Biochemist: Which surface does this minibinder cover on its target, the co-chaperone DjlA N-terminal domain-containing protein from Myxococcota?

The target sequence is MSGYDTEALTEGQLGALIEIMFLAAFADGEFSAQEQDNFREVVSRLGDSRLTSDVLSGLMLRAAVQLEREGRSARLAAARTELQDLDARRIALALAADVAGADGIESREREQLKETARALEISDAELARLVGQA

The starting binder is MKKEKERRRAKKKRRAKSFKKLIEFVKDFGEENGHGNPRSIEEIIKLLTELEKILSKDDPKDFKEVIKILIKIIRKKR

Predicted starting complex, target first:
């Protein structure tokens, strides 16, 4: 997955994208080496000059603190509020799928991705197309 | 009830392990790419301190060592 253009997004929207990616990678006990590699690859392919290592580190750490304080459902709702544009929400979901390594097969990652799609108001059918060839 | 408490305890331990992996990921990311902005560095240190506080109940010794190392690396950038 490459070629997503995020330069048109506000800083708030970009932060929401990173948080959605973080939540996808940070499933219960599951920030695996593969998800870490996927996260690096996705960020690299975005190529957004605003995503320096310090900014990204801050965004991820803030997302972790807020996840612990507020819970996954509340953070997904907050991200939805930042992502008013449907195309931005589609990008966020696609990036989350890439980070999670959800190739349409199993189980916990797929269920959390469905939760994300519902929070972003994207249909199950569209999610299936994003994670698979569908 | 008793199984519910055991599940919550196991979930907390798993979550702490994941946050430790996150901290190490952030450390490696900073070492690879460097840190430049003093305000961003201060924010990162603040957030690491908050995470340490939140998670210290589950694995405080190991977690504190990772945080201390990362703060030291980040401050060297300056």
């Amino acid at each position: 997955m490459s070629g997503y253009d995020t330069e048109a997004l506000t800083e708030g929207q970009l932060g929401a994208l990173i948080e959605i990616m973080f939540l996808a990678a940070f499933a219960d006990g599951e920030f695996s080496a593969q998800e870490q590699d996927n996260f690096r690859e996705v960020v690299s392919r975005l190529g957004d000059s605003r995503l320096t290592s310090d900014v990204l580190s801050g965004l991820m750490l803030r997302a972790a603190v807020q996840l612990e304080r507020e819970g996954r459902s509340a953070r997904l709702a907050a991200a939805r509020t930042e992502l008013q544009d449907l195309d931005a929400r589609r990008i966020a979901l696609a990036l989350a799928a890439d980070v999670a390594g959800a190739d349409g097969i199993e189980s916990r990652e797929r269920e959390q991705l469905k939760e994300t799609a519902r929070a972003l108001e994207i249909s199950d059918a569209e999610l299936a197309r994003l994670v698979g060839q569908a | 009830m008793k199984k519910e408490k055991e599940r919550r305890r196991a979930k907390k331990k798993r979550r702490a392990k994941s946050f430790k992996k996150l901290i190490e990921f952030v450390k490696d990311f900073g070492e690879e790419n460097g840190h430049g902005n003093p305000r961003s560095i201060e924010e990162i240190i603040k957030l690491l301190t908050e995470l340490e506080k939140i998670l210290s109940k589950d694995d405080p010794k190991d977690f504190k060592e990772v945080i201390k190392i990362l703060i030291k690396i980040i401050r060297k950038k300056r």

Structural biologist: A mostly helical face. The binder's first helix covers target Phe22, Phe26, Phe31 and Met60, its second follows target Leu61 and Val65, and the loop between them passes target Ser53 and Asp54. All structures and effects here are computed, and none is confirmed by experiment.

Biochemist: What happens with F19A in the first helix and S40Y in the second?

Structural biologist: Predicted binding is about unchanged, so the start remains the incumbent, our running best. Phe19 rests against target Phe26, Ala64 and Glu68, whereas alanine only grazes Phe26. Tyr40 keeps serine's contact with target Asp54 and adds Val55. The two effects may cancel.

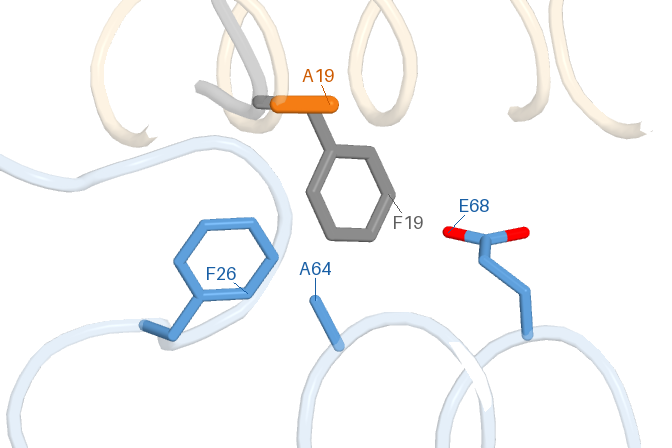
F19A beside target Phe26, Ala64 and Glu68, with the old side chain gray, the new one orange and target residues blue. These views use one predicted model apiece and draw its polar contacts as dashes; a bond that most other predictions lack is treated as absent in the text.

Biochemist: And D58M, in the second helix?

Structural biologist: That is a large predicted loss, with no reliable placement of the binder. Asp58 has no consistent target contact, so the interface offers no explanation.

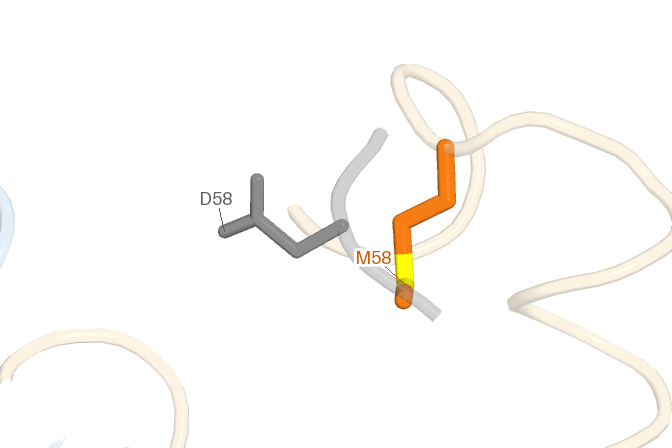
D58M overlaid on the earlier pose, with no target residue close enough to draw.

Biochemist: How about F25Q with D28Y, both in the first helix?

Structural biologist: The modelled interface deteriorates sharply, and docking becomes uncertain. Phe25 lies among target Phe31, Gln36, Phe39, Arg40 and Met60, while Asp28 just brushes Arg40. Putting polar glutamine in that largely greasy site is the likelier cause, though neither replacement appears alone.

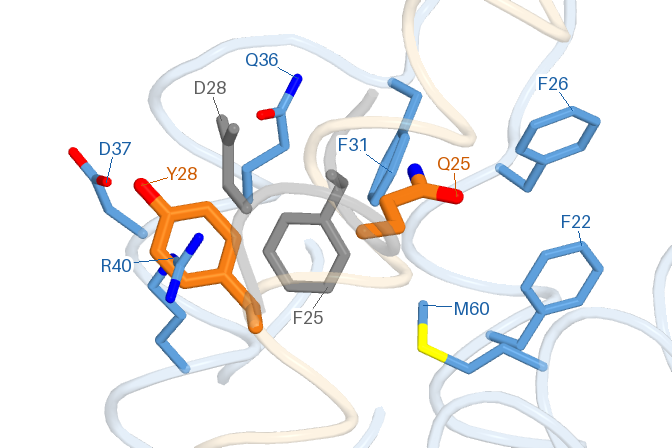
F25Q and D28Y overlaid on the earlier pose, near target Phe31, Gln36, Arg40 and Met60.

Biochemist: What does L47Y do in the second helix?

Structural biologist: It is predicted to boost binding, and becomes the incumbent. Leucine touches target Gly58, Leu61 and Arg62; tyrosine trades Gly58 for Val65, which binder Glu50 now meets too. The broad ring probably covers this nonpolar stretch better, although binder Glu43 loses its salt bridge to target Arg62.

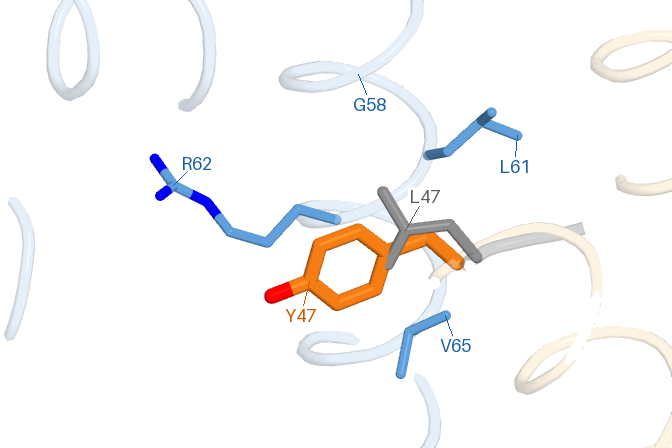
L47Y with target Gly58, Leu61, Arg62 and Val65.

Biochemist: And E50R, a turn further along?

Structural biologist: This candidate is a far poorer predicted binder. Glu50 touches target Val65 and forms a salt bridge with target Arg69. With arginine no dependable complex emerges, plausibly because attraction becomes repulsion.

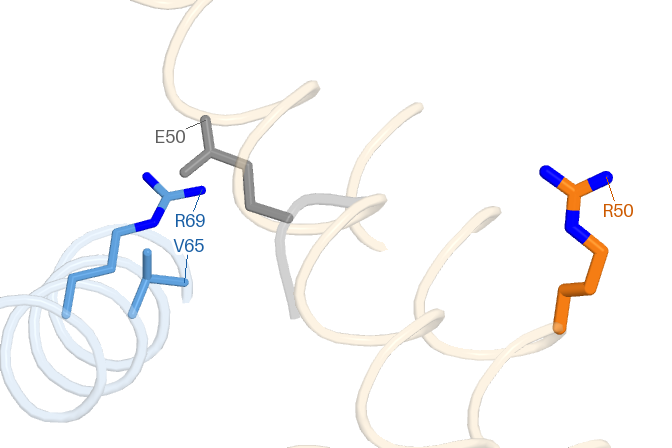
E50R overlaid on the earlier pose, beside target Val65 and Arg69.

Biochemist: What about N37K in the loop?

Structural biologist: It is predicted to diminish binding greatly, leaving the binder's position unresolved. Asn37 only skims target Asp54 here, so contacts say little. Asparagine may support a loop shape that lysine does not.

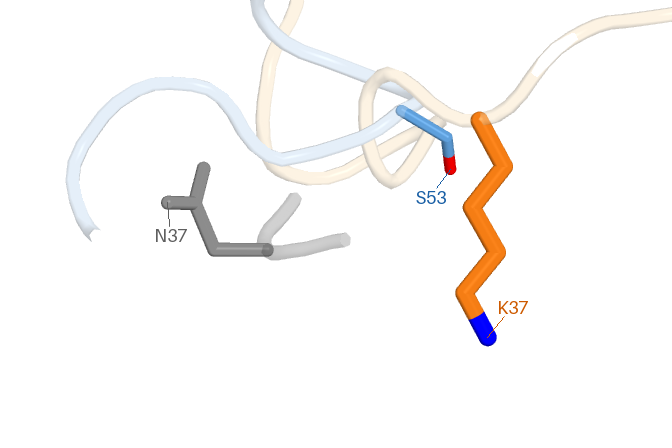
N37K overlaid on the earlier pose, near target Ser53.

Biochemist: How does E50D fare?

Structural biologist: It brings a large predicted loss and no trustworthy docking. Aspartate keeps the charge but is a carbon shorter, so it may struggle to reach target Arg69 and Val65 in this particular design.

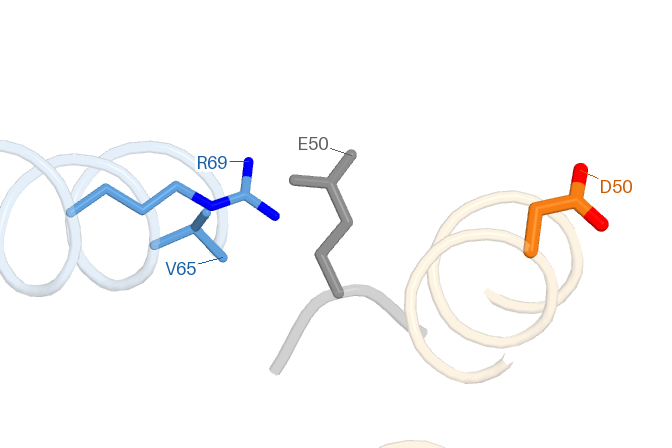
E50D overlaid on the earlier pose, beside target Val65 and Arg69.

Biochemist: And K21A, in the first helix?

Structural biologist: The modelled interface improves, making this the incumbent. Alanine touches target Phe31 just as lysine does, so the long charged chain seems dispensable. Binder Glu32 and Asn37 gain hydrogen bonds to target Ser53 and Asp54 respectively, while binder Phe19 and Leu22 lose some aromatic contacts. The benefit may come from that resettling.

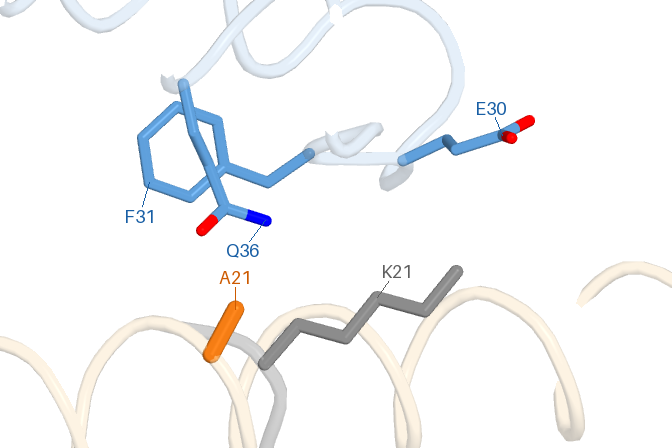
K21A with target Glu30, Phe31 and Gln36.

Biochemist: What follows from R15I, earlier in that helix?

Structural biologist: The candidate is predicted to bind much more weakly. Arg15 forms a salt bridge with target Glu68; isoleucine still touches it but cannot pair with its charge. The hydrogen bonds from binder Glu32 and Asn37 also vanish, and added nonpolar contacts apparently fail to compensate.

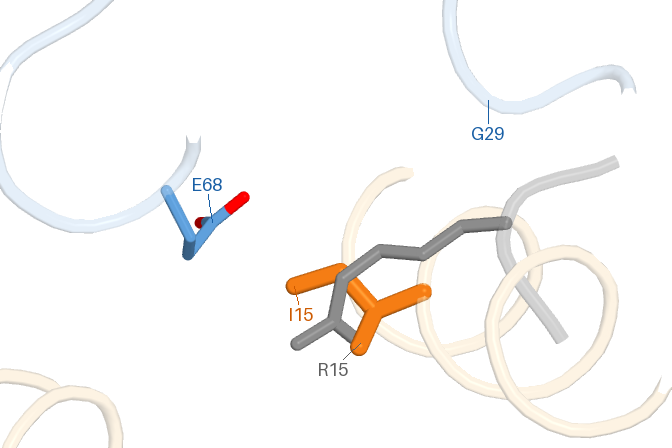
R15I with target Gly29 and Glu68.

Biochemist: And F29L, toward that helix's end?

Structural biologist: It is a poorer predicted binder. Phenylalanine lies against target Ser53 and Asp54, whereas leucine meets Leu56 instead, and binder Glu32 loses its hydrogen bond to Ser53. The larger ring probably fills this edge better.

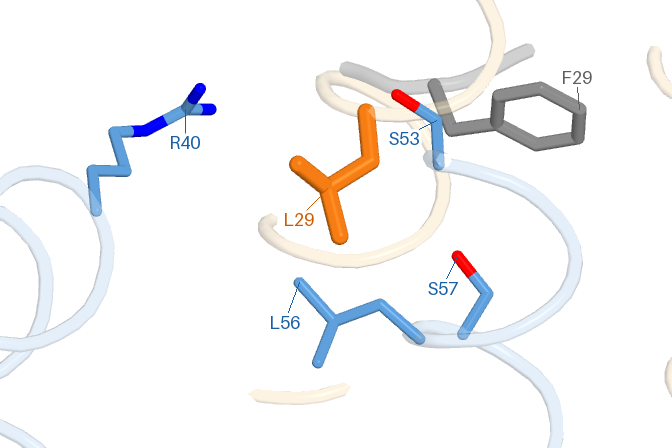
F29L with target Arg40, Ser53, Leu56 and Ser57, the old binder overlaid on the new pose.

Biochemist: What does N37K do on the present incumbent?

Structural biologist: The modelled interface deteriorates badly, with no convincing arrangement of the pair. Asn37 here has a backbone hydrogen bond to target Asp54. Lysine might seem suited to an acidic neighbour, but loop geometry may matter more than charge.

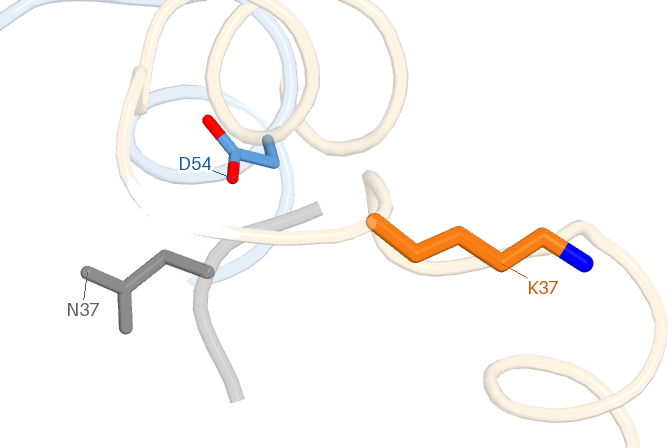
N37K overlaid on the earlier pose, beside target Asp54.

Biochemist: How about A21L with I54W, one in each of those helices?

Structural biologist: Together they are predicted to diminish binding severely, and placement becomes unreliable. Ala21 adjoins target Phe31, and Ile54 nestles against target Val65, Glu68 and Arg69. Both replacements add bulk, so either could crowd the interface.

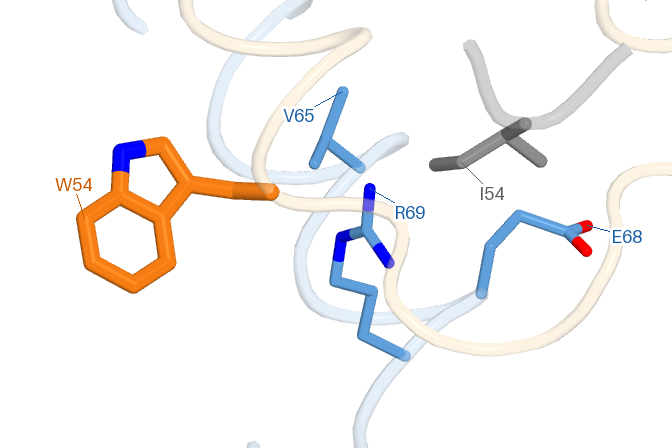
I54W overlaid on the earlier pose, with target Val65, Glu68 and Arg69.

Biochemist: And S18A in the first helix, with G36Y in the loop?

Structural biologist: This candidate is predicted to bind more tightly and takes over as incumbent. Alanine gives up serine's hydrogen bonds to the backbone of target Gly29 and Phe31, but keeps Phe26 and touches Glu30. Tyrosine lies against target Ser53 and Asp54, where glycine hardly reaches. Binder Phe19 and Leu22 also regain aromatic contacts. Broader packing may outweigh the lost bonds, but neither replacement can be credited alone.

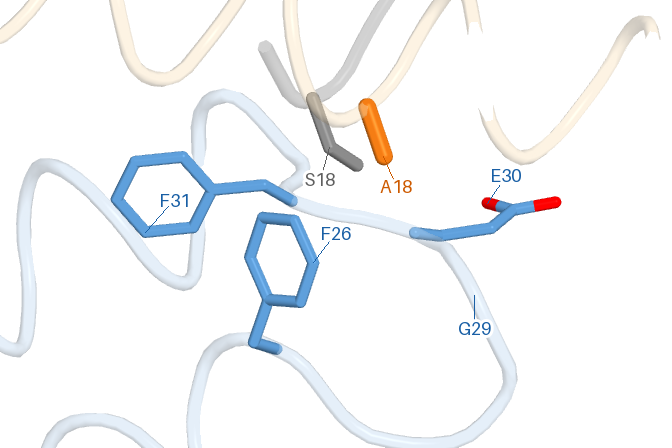
S18A with target Phe26, Gly29, Glu30 and Phe31.

Biochemist: What about R14E with E32R, both in the first helix?

Structural biologist: The predicted loss is large, and the binder finds no credible position. Arg14 lightly touches the target's acidic loop, Asp28 to Glu30, while Glu32 forms a salt bridge with target Arg40. Each reversal puts like charges together, so either could be responsible.

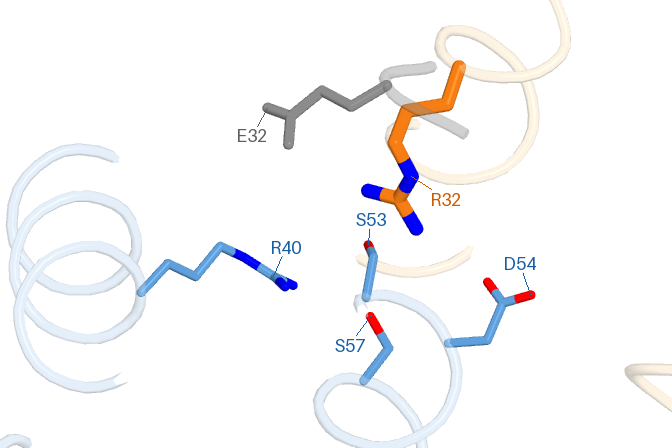
E32R with target Arg40, Ser53, Asp54 and Ser57.

Biochemist: And N33S, in the loop?

Structural biologist: Predicted binding holds level, and the incumbent stays. Serine hydrogen-bonds to target Ser53, which asparagine only grazes. Such a bond may merely replace one with water.

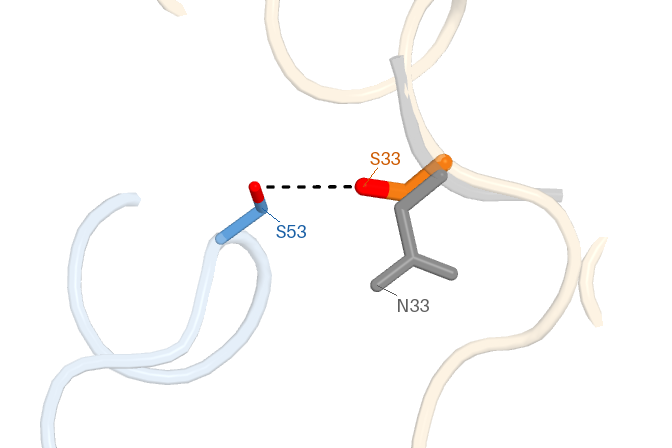
N33S with target Ser53.

Biochemist: How does N37K fare with Tyr36 beside it?

Structural biologist: It is a much poorer predicted binder. The backbone hydrogen bond to target Asp54 disappears, and lysine finds no lasting partner. Binder Ile44 and Ile54 also lose touch with target Leu61 and Arg69 respectively, suggesting the disturbance spreads beyond the loop.

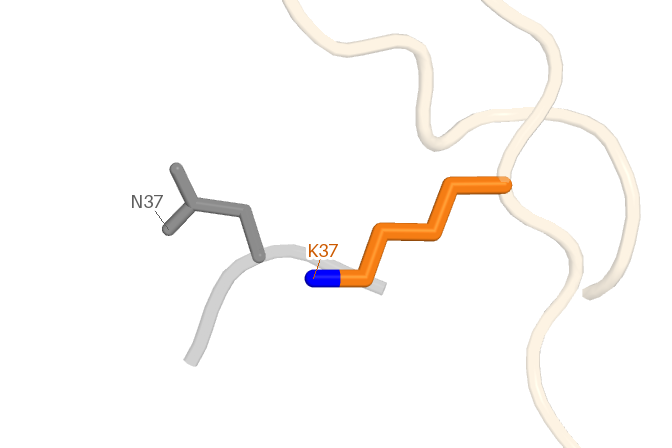
N37K with the old binder overlaid on the new pose and no target residue close enough to draw.

Biochemist: What about F19D?

Structural biologist: The modelled interface deteriorates greatly, and docking is doubtful. Phe19 touches target Phe26 and Glu68, so aspartate would put negative charge between a ring and another acid. Since alanine is tolerated alongside S40Y, charge may matter more than the missing ring.

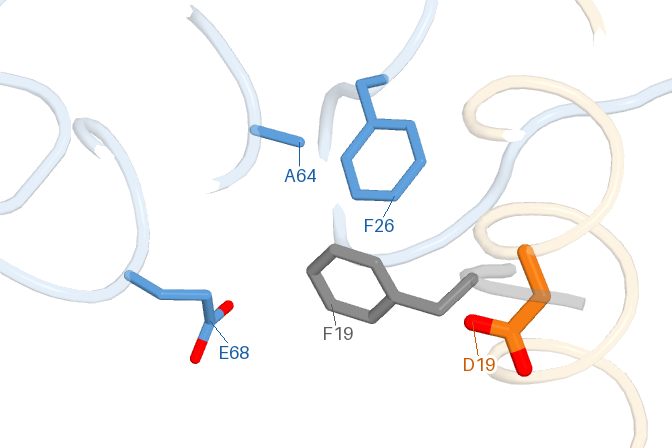
F19D overlaid on the earlier pose, with target Phe26, Ala64 and Glu68.

Biochemist: And E50D together with E65N, in the third helix?

Structural biologist: Predicted binding is essentially the same, so the incumbent stands. Asp50 keeps both the contact with target Val65 and the salt bridge to Arg69, while binder position 65 stays off the interface. Aspartate can therefore reach, and its earlier loss seems to depend on context. The contacts do not reveal whether E65N or the intervening replacements make the difference.

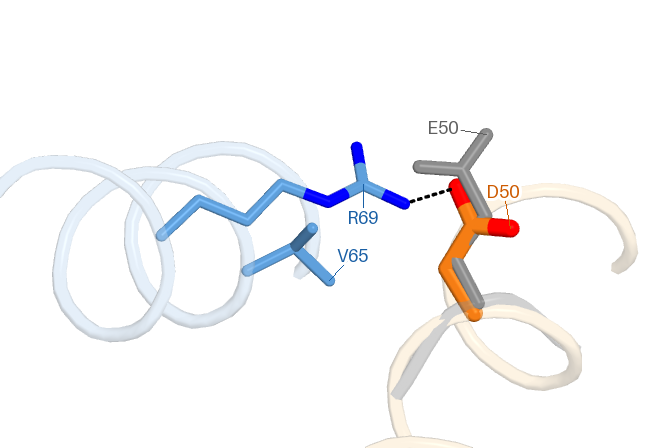
E50D with target Val65 and Arg69.

Biochemist: What about R14M in the first helix with L51V in the second?

Structural biologist: The pair is predicted to bind far more weakly. Methionine removes the positive charge near target Asp28 and Glu30 and just brushes Gly29. Leu51 sits against target Val65, whereas the shorter valine only skims Val65 and Leu61. Lost attraction, looser packing or both could explain it.

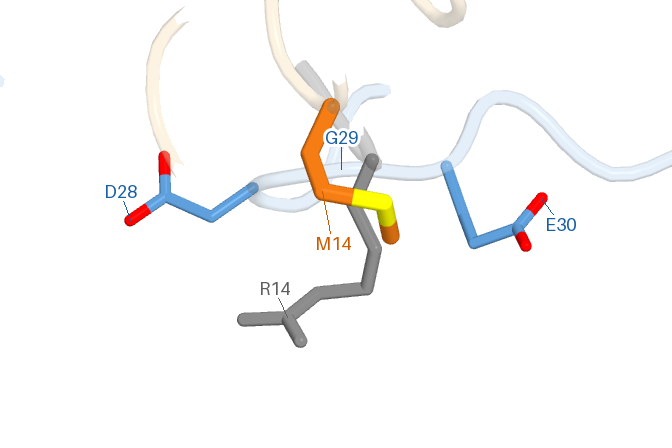
R14M with target Asp28, Gly29 and Glu30.

Biochemist: Which design comes out best overall?

Structural biologist: The one carrying L47Y, K21A, S18A and G36Y. It is a far better predicted binder than the start, with a confidently modelled interface.

Its sequence is MKKEKERRRAKKKRRAKAFKALIEFVKDFGEENGHYNPRSIEEIIKYLTELEKILSKDDPKDFKEVIKILIKIIRKKR

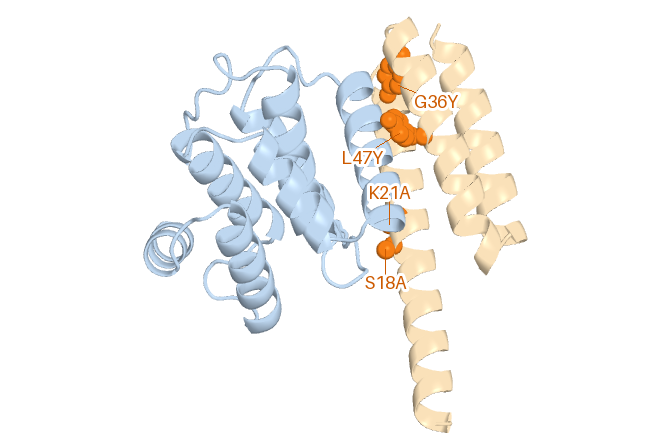
The final complex, with the target pale blue, the binder pale orange and side chains that differ from the start as orange spheres.

Biochemist: So what does this target want from a binder?

Structural biologist: The predictions favor a nonpolar centre bordered by complementary charges. Binder Phe19, Leu22 and Phe25 cover the target's aromatic patch, while Val26, Ile44, Leu48, Leu51 and Ile54 line the target helix bearing Leu61 and Val65. Aromatic rings are preferred to leucine at binder positions 29 and 47, alanine suits 21, and Ala18 with Tyr36 is favored as a pair.

Around the edge, they favor binder Arg15 facing target Glu68, an acid at binder position 50 facing target Arg69, with glutamate the safer choice, and binder Asn37 beside target Asp54. They disfavor lysine at binder position 37, aspartate at 19, arginine at 50 and, unexplained, methionine at 58. On weaker evidence from paired replacements, it is also best to keep binder Arg14 and Glu32, and to avoid a polar residue at 25, a shorter one at 51 or extra bulk at 21 and 54.